Student: The target is a bacterial BolA-like protein: MQASDIKQLIEAGLINCTAFVEGEDGVHFTATVITPEFAGKNRIQKQQMVYATLGNLIHDGTIHALSLRTLTPEEWQN

The starting antibody Fv, numbered sequentially along each chain, is: VH: QVQLVQSGAEVKKPGASVKVSCKASGYTSTNLLMNWMRQAPGQGLEWMGWINLLAGVTKYADKFQGRVTFTLDTSISTAYMELSRLRSDDTAVYYCARTLSNSTAFGYWGQGTLVTVSS VL: DVVMTQSPLSLPVTLGQPASISCRSSQSLVNILGETYLHWYLQKPGQSPQLLIYKLSNRASGVPDRFSGSGSGTDFTLKISRVEAEDVGVYYCMQGVQWPLTFGQGTKLEIK

Predicted structure:
């Protein structure tokens, strides 16, 4: 599993989304996810929205860990 | 080089279903979405949705929600689009297409599959 | 939904002359990185669409440099500096910034 694959999955599943993903070991990833869809969402809701883009990849262990920063575009531009 | 080869033309009656296949070869490393579009005779292009080839996650345009299903058989590198409860206004050429890396630009298109719905 | 409006819908041109097609979006197509997600396609008679220009001004592989794209966040132009016989077909703009992805109505280019 490559960081670029995770990036494509996240960006495809969320409106006007930009994701920056790192993870050289292929199983532990860090992602900064920026989308206007996060407006009005709490931390748990935003995490669940990102996880939904990944299907079963977290639950089946393909992605062992995914650390998230979840931002609106307004938050990211600061 | 990516090639997308679709199944042949189909003639259906109203109320039936159709399943169009799209076989990929020359796989690129850059984009994992298979998109589906259609084009009614003499009309423009309409996006129907996508399936993620890695995760199997789907997105359907609202117009088709509840009538269309995208599936995948990774063992033969083939994606499928099934449209149910066909109406005459579903008569169109159906295309599969894949985007370029880090874009929503459709760089690779199947040859199209004509589906004719008539009584 | 983002509405994409093309003009003209029919474009007769003389071989060797320039051609220009306009596309307008109902919303900005610029993402947070400053990239403009406006794409152009050509559908030649009897063929599938083919990508010409992606992200405003980038030519797809194999597309001649007589094709160029430009514009702002909502107003876009495809230019052909010298029309050739092989350029005949229907041109579509498409926005790729949000779901559903949406196309313009098409501009039919014909040699007169």
């Amino acid at each position: 599993m490559q960081a670029s694959d995770i990036k494509q999955l996240i960006e495809a599943g969320l409106i006007n989304c930009t994701a920056f993903v790192e993870g050289e070991d292929g199983v532990h990833f860090t992602a900064t996810v920026i989308t206007p869809e996060f407006a009005g969402k709490n931390r748990i809701q935003k995490q669940q929205m990102v996880y939904a883009t990944l299907g079963n990849l977290i639950h089946d262990g393909t992605i062992h860990a995914l650390s998230l920063r979840t931002l609106t575009p307004e938050e990211w531009q600061n | 080089q990516v090639q997308l080869v679709q199944s042949g033309a189909e003639v259906k009656k109203p109320g039936a279903s159709v399943k169009v296949s799209c076989k990929a070869s020359g796989y690129t490393s850059t984009n994992l979405l298979m998109n589906w579009m259609r084009q009614a005779p003499g009309q423009g292009l309409e996006w129907m949705g996508w399936i993620n080839l890695l995760a199997g996650v789907t997105k359907y345009a609202d117009k088709f929600q509840g009538r269309v299903t995208f599936t995948l058989d990774t063992s033969i590198s083939t994606a499928y689009m099934e449209l149910s409860r066909l109406r005459s206004d579903d008569t169109a050429v159906y295309y599969c297409a894949r985007t370029l890396s880090n874009s929503t630009a459709f760089g690779y298109w199947g040859q199209g599959t004509l589906v004719t719905v008539s009584s | 939904d983002v509405v994409m409006t093309q003009s003209p819908l029919s474009l007769p041109v003389t071989l060797g002359q320039p051609a220009s097609i306009s596309c307008r979006s109902s919303q900005s197509l610029v993402n947070i990185l400053g990239e403009t997600y406006l794409h152009w396609y050509l559908q030649k008679p009897g063929q599938s669409p083919q990508l010409l220009i992606y992200k405003l001004s980038n030519r797809a592989s194999g597309v001649p440099d007589r094709f160029s794209g430009s514009g702002s966040g909502t107003d876009f132009t495809l230019k052909i500096s010298r029309v050739e016989a092989e350029d005949v077909g229907v041109y579509y703009c498409m926005q790729g910034v949000q779901w559903p992805l949406t196309f313009g109505q098409g501009t039919k280019l014909e040699i007169k």

All structures and changes in binding here are computed predictions, not measurements.

What does VH Thr104Tyr do?

Tutor: It ranks better and becomes the incumbent. The starting design cannot be placed reliably on the target, whereas Tyr104, in CDR-H3, hydrogen-bonds to the backbone of target Glu11 and Leu14 and rests against Ile15. Its longer reach may help settle the antibody.

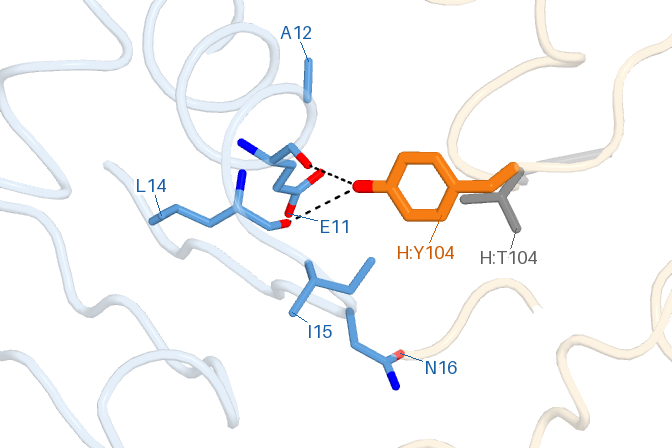
VH Thr104Tyr, with the old binder overlaid on the new pose, shows the old side chain in gray, the new in orange, and target residues including Glu11, Leu14 and Ile15 in blue. The close-ups each come from a single predicted structure, whose polar contacts are dashed; some don't hold up in repeat predictions, and the text doesn't count them.

Student: What about VL Leu33Gln?

Tutor: The ranking is about level, so leucine stays. In CDR-L1, it only grazes target Thr18, while glutamine forms a hydrogen bond there. That bond may merely replace one with water.

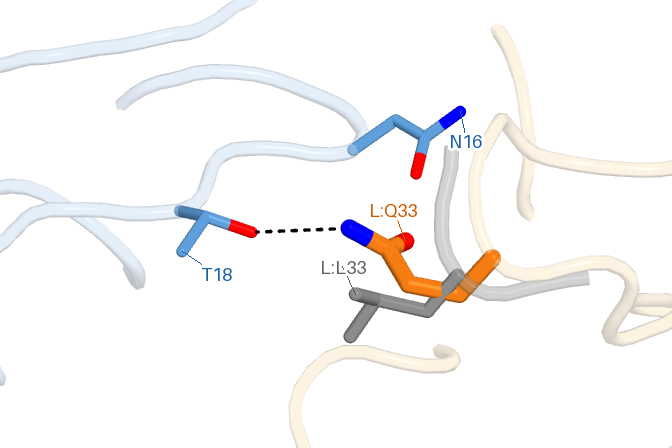
VL Leu33Gln is shown near target Asn16 and Thr18.

Student: And VH Asn52Glu?

Tutor: This design ranks worse. Asn52 in CDR-H2 lightly touches the target's helical Leu9 and Ala12, and glutamate presses against Leu9. Putting a charge beside that hydrocarbon probably costs more than the closer contact returns.

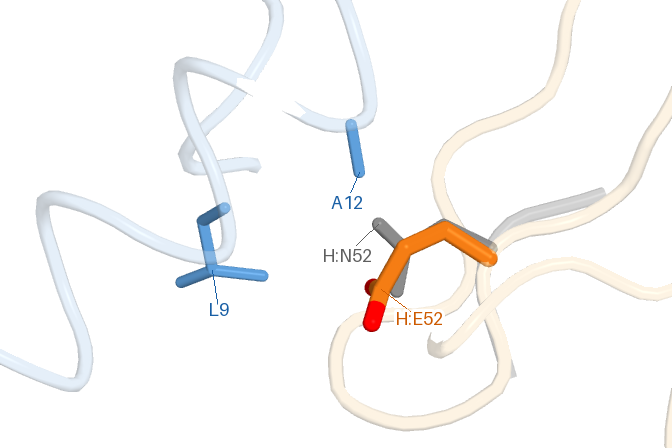
VH Asn52Glu appears beside target Leu9 and Ala12.

Student: How does VH Tyr104His/VL Leu33Lys compare?

Tutor: It ranks better, and both mutations carry forward. VH His104 gives up tyrosine's backbone hydrogen bonds and just brushes target Ile15. VL Lys33, like leucine, hardly meets target Thr18. These contacts don't explain the gain, and this design alone cannot assign it to either mutation.

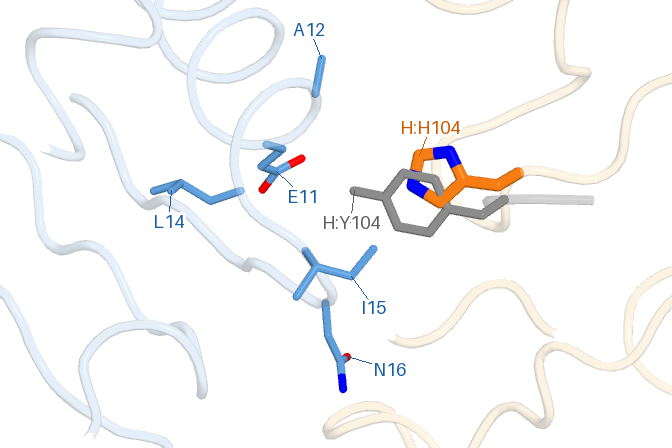
VH Tyr104His is drawn with target Glu11, Leu14 and Ile15.

Student: What happens with VL Trp99Tyr?

Tutor: It ranks far worse. Either ring at this CDR-L3 position lies against target Ile15. New contacts even appear, from VH Asn102 to target Glu11 and from VL Lys33 and Val97 to target Thr18 and Asn16, respectively, so the drop has no evident cause in the contacts.

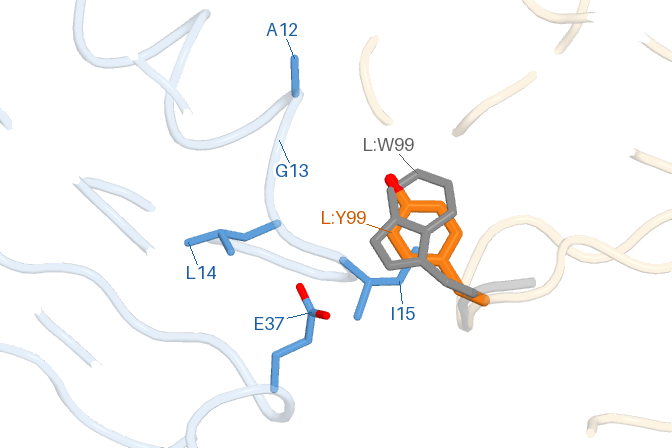
VL Trp99Tyr is shown with target residues including Ile15 and Glu37.

Student: How about VH Leu33Val?

Tutor: That ranks far worse than the incumbent. Leu33 in CDR-H1 sits against target Ala12, and with valine the complex has no dependable pose. The shorter side chain may fail to reach the helix.

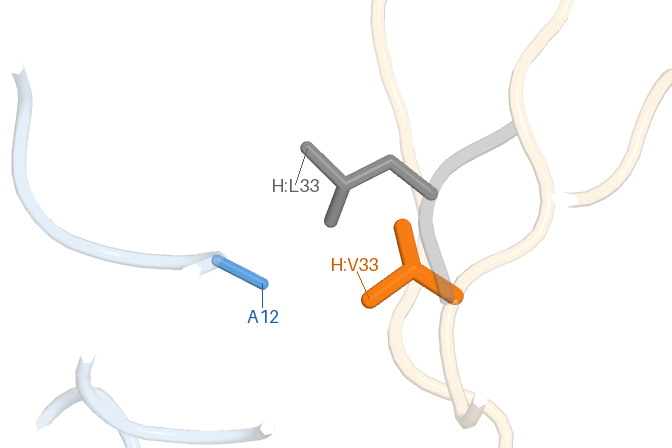
VH Leu33Val appears next to target Ala12.

Student: What does VH Val57Lys do?

Tutor: The design ranks far worse. Val57 in CDR-H2 skims target Ala52, Thr53 and Gly55, while lysine leaves the antibody's placement uncertain. A long, charged side chain may be hard to accommodate there.

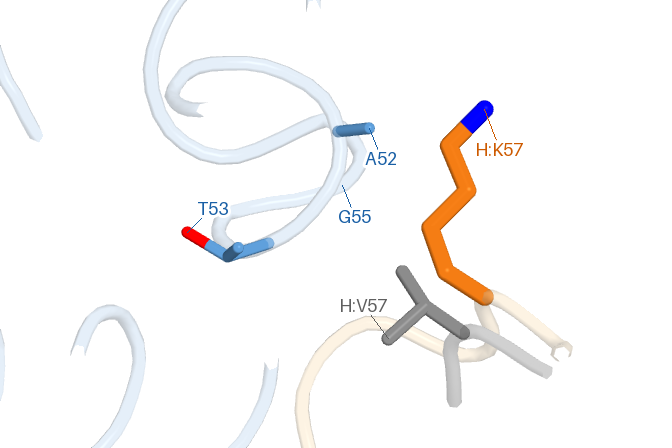
VH Val57Lys is drawn near target Ala52, Thr53 and Gly55.

Student: And VL Gly96Ala?

Tutor: The ranking hardly moves, and the incumbent stands. Both residues make only marginal contact with target Ile15 from CDR-L3, though VH Asn102 now meets target Glu11. The added methyl seems tolerated without being useful.

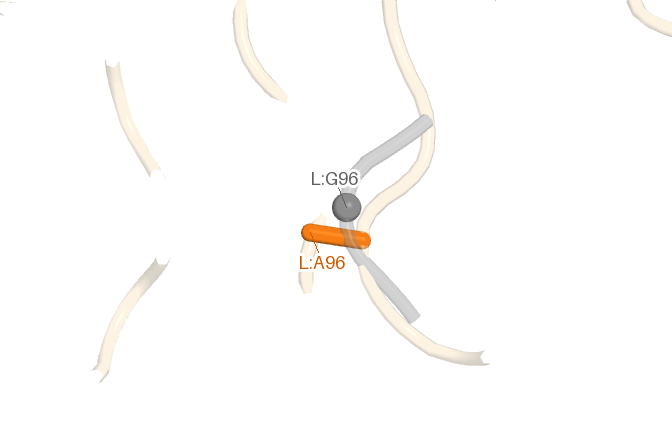
VL Gly96Ala is shown with no target residue close enough to draw.

Student: How does VH His104Leu/VL Lys33Gln fare?

Tutor: Together they rank far worse. VH Leu104 fits more closely against target Ile15 than histidine does, while VL Gln33 loses lysine's faint contact with target Thr18. Neither can be blamed alone, but closer packing on Ile15 is evidently no guarantee of improvement.

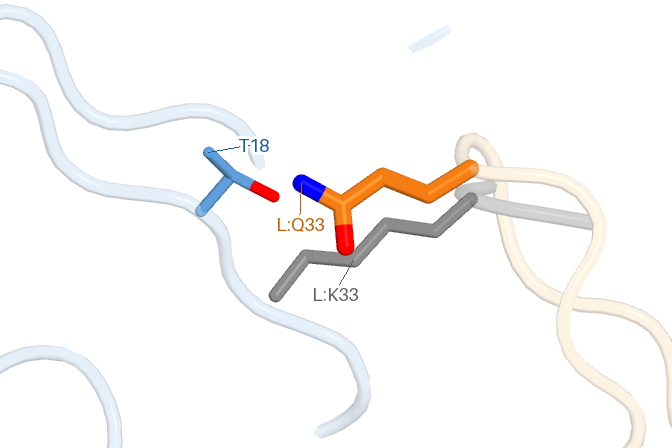
VL Lys33Gln appears with target Thr18.

Student: What about VH Ala55Val?

Tutor: It ranks far better and takes over as incumbent. Alanine in CDR-H2 scarcely reaches target Leu9, Thr53 and Leu54. Valine nestles against the target's Leu9, Leu54 and Leu57, all in helices. Its extra methyl groups plausibly fill a gap and shield this hydrophobic patch from water.

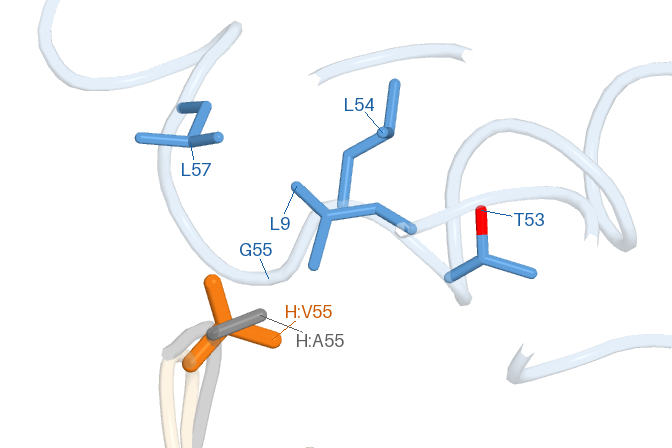
VH Ala55Val is shown among target Leu9, Leu54 and Leu57.

Student: What happens with VH His104Tyr now?

Tutor: Tyrosine ranks worse, so histidine stays. His104 only skirts target Ala12 and Ile15, whereas tyrosine hydrogen-bonds to the Ala12 backbone and leans on Ile15. This isolates a preference for histidine in the present background, though the contacts don't account for it.

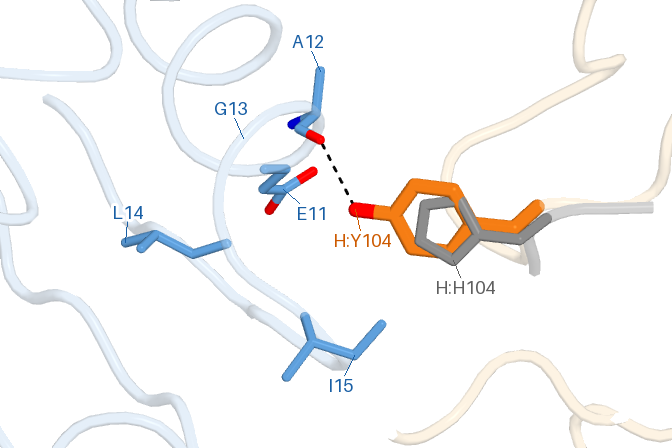
VH His104Tyr is drawn beside the target stretch from Glu11 to Ile15.

Student: And VH Val57Trp/VL Gly96Tyr?

Tutor: The pair ranks far worse. Light contacts give way to VH Trp57 packing against target Ala52 and VL Tyr96 against target Ile15. However, VH Val55 loses its packing with target Leu9, and VL Lys33 comes near target Lys7, another positive charge. The added bulk may shift the antibody, with either mutation or both responsible.

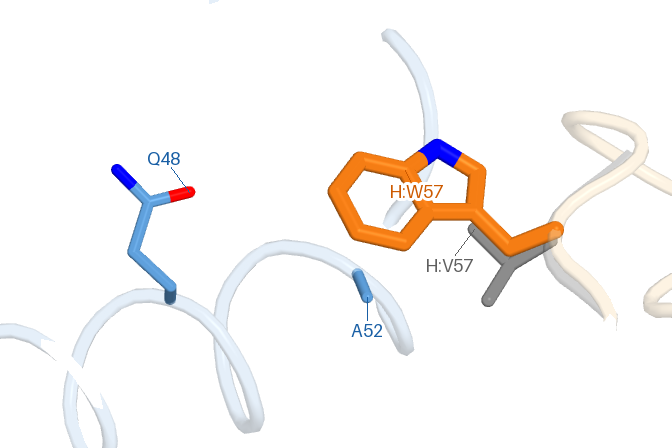
VH Val57Trp appears near target Gln48 and Ala52, with the old binder overlaid on the new pose.

Student: How does VL Trp99Tyr do on this incumbent?

Tutor: It ranks worse. Tryptophan here lies against target Ile15 and Glu37 and hydrogen-bonds to Glu37. Tyrosine keeps the packing but drops the bond. That may contribute, although tyrosine also loses in the earlier background, where no such bond is at stake.

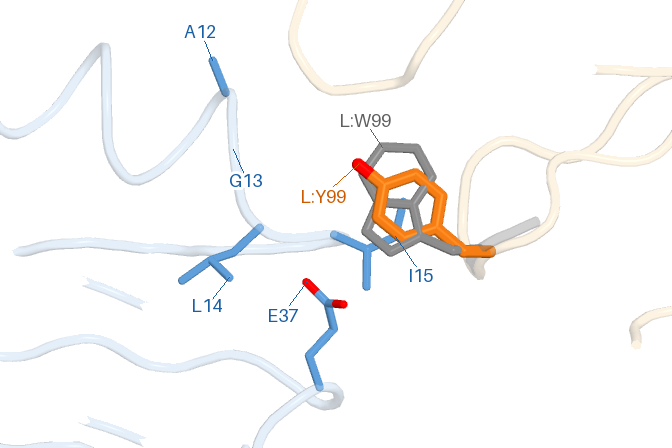
VL Trp99Tyr is drawn with target neighbors including Ile15 and Glu37.

Student: What does VH Val57Thr do?

Tutor: Threonine ranks worse. It keeps valine's glancing contacts with target Ala52, Thr53 and Gly55, and VL Asn31 gains contact with target Asn16. Since the two side chains have similar shapes, the cost may lie in trading a methyl for a polar hydroxyl.

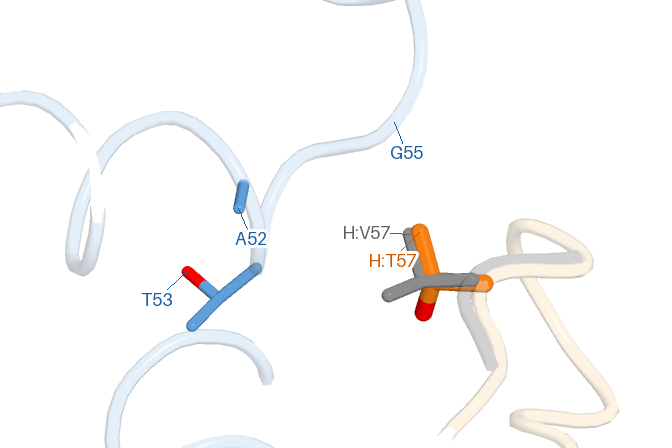
VH Val57Thr is shown beside target Ala52, Thr53 and Gly55.

Student: How about VH Leu33Phe?

Tutor: This one ranks far worse. In place of leucine's fit against target Ala12, there is no reliable pose. With valine also faring poorly, the site seems to need leucine's size and shape as well as its hydrophobicity.

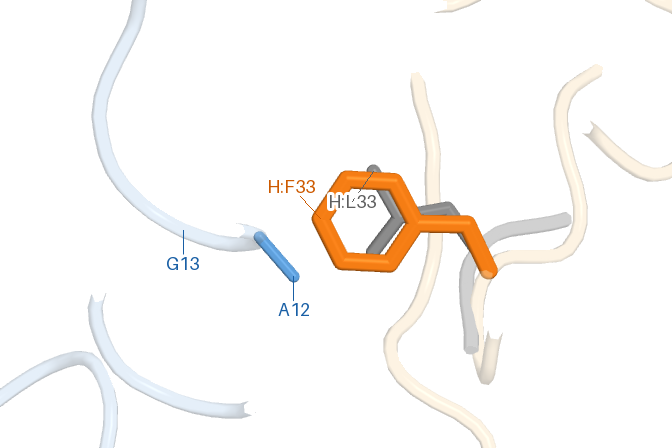
VH Leu33Phe appears near target Ala12 and Gly13.

Student: What happens with VL Tyr37Asp/Trp99Tyr?

Tutor: It roughly ties with the incumbent, which stays. Neither residue at VL position 37, in CDR-L1, touches the target consistently, and VL Tyr99 keeps target Ile15 but loses Glu37. Elsewhere, VH Leu32 gains packing with target Ala12, VH His104 with target Ile15, and the VL Ile32 backbone hydrogen-bonds to target Asn16. These gains may offset the loss of tryptophan, suggesting an indirect effect of VL Asp37.

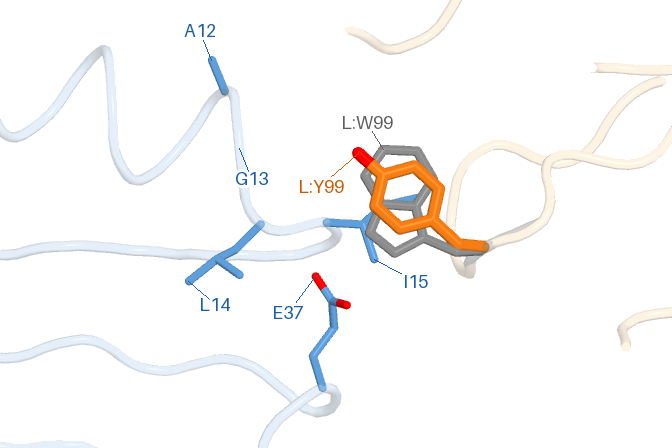
VL Trp99Tyr is shown with target Ala12 through Ile15, and Glu37.

Student: And VH Lys59Pro?

Tutor: Proline ranks far worse. Lys59 in CDR-H2 just reaches target Glu37, and proline makes no lasting contact, although VH His104 gains packing with target Ile15 and VL Ile32 gains packing and a backbone hydrogen bond with target Asn16. Proline restricts the backbone and lacks an amide hydrogen, so it may disturb the antibody's local structure.

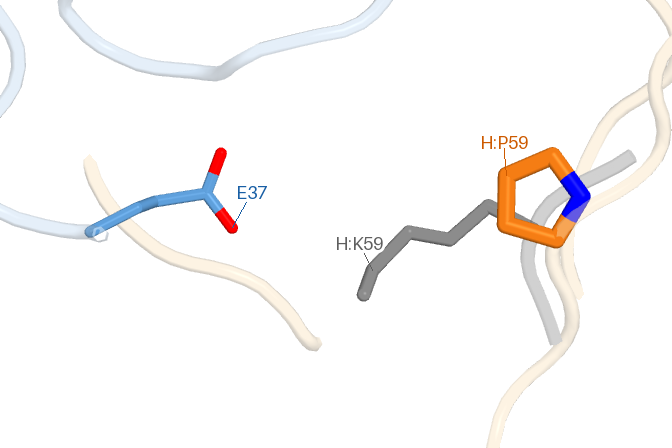
VH Lys59Pro is drawn with target Glu37.

Student: Which design is best overall?

Tutor: The one carrying VH Ala55Val/VH Thr104His/VL Leu33Lys. It ranks far better than the start, and its interface is predicted with confidence.

Its sequence is: VH: QVQLVQSGAEVKKPGASVKVSCKASGYTSTNLLMNWMRQAPGQGLEWMGWINLLVGVTKYADKFQGRVTFTLDTSISTAYMELSRLRSDDTAVYYCARTLSNSHAFGYWGQGTLVTVSS VL: DVVMTQSPLSLPVTLGQPASISCRSSQSLVNIKGETYLHWYLQKPGQSPQLLIYKLSNRASGVPDRFSGSGSGTDFTLKISRVEAEDVGVYYCMQGVQWPLTFGQGTKLEIK

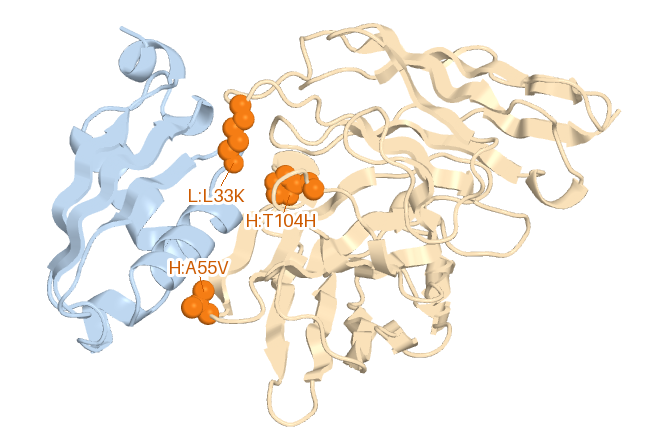
The whole final complex shows the target in pale blue and the binder in pale orange, with side chains that differ from the start as orange spheres.

Student: So what does this target want from a binder?

Tutor: The predictions favor well-fitted hydrophobic side chains against its helices. VH Val55 covers target Leu9, Leu54 and Leu57, and VH Leu33 meets target Ala12. Around them, VH Leu32 and Leu54 also contact target Leu9, VH Trp50 lies on target Gly13, VH Asn102 meets target Glu11, and the VH Thr30 backbone hydrogen-bonds to target Gln8. VL Trp99 spans target Ile15 and Glu37, while VL Ile32 reaches target Pro73.

In VH, they favor leucine at 33, valine at 55 and 57, and histidine over tyrosine at 104. In VL, they favor tryptophan at 99 over a lone change to tyrosine, while Lys33's own contribution remains unresolved. They disfavor glutamate at VH 52, polar or charged replacements at VH 57, proline at VH 59, and large aromatics together at VH 57 and VL 96. An added hydrogen bond or closer contact does not by itself mean better predicted binding.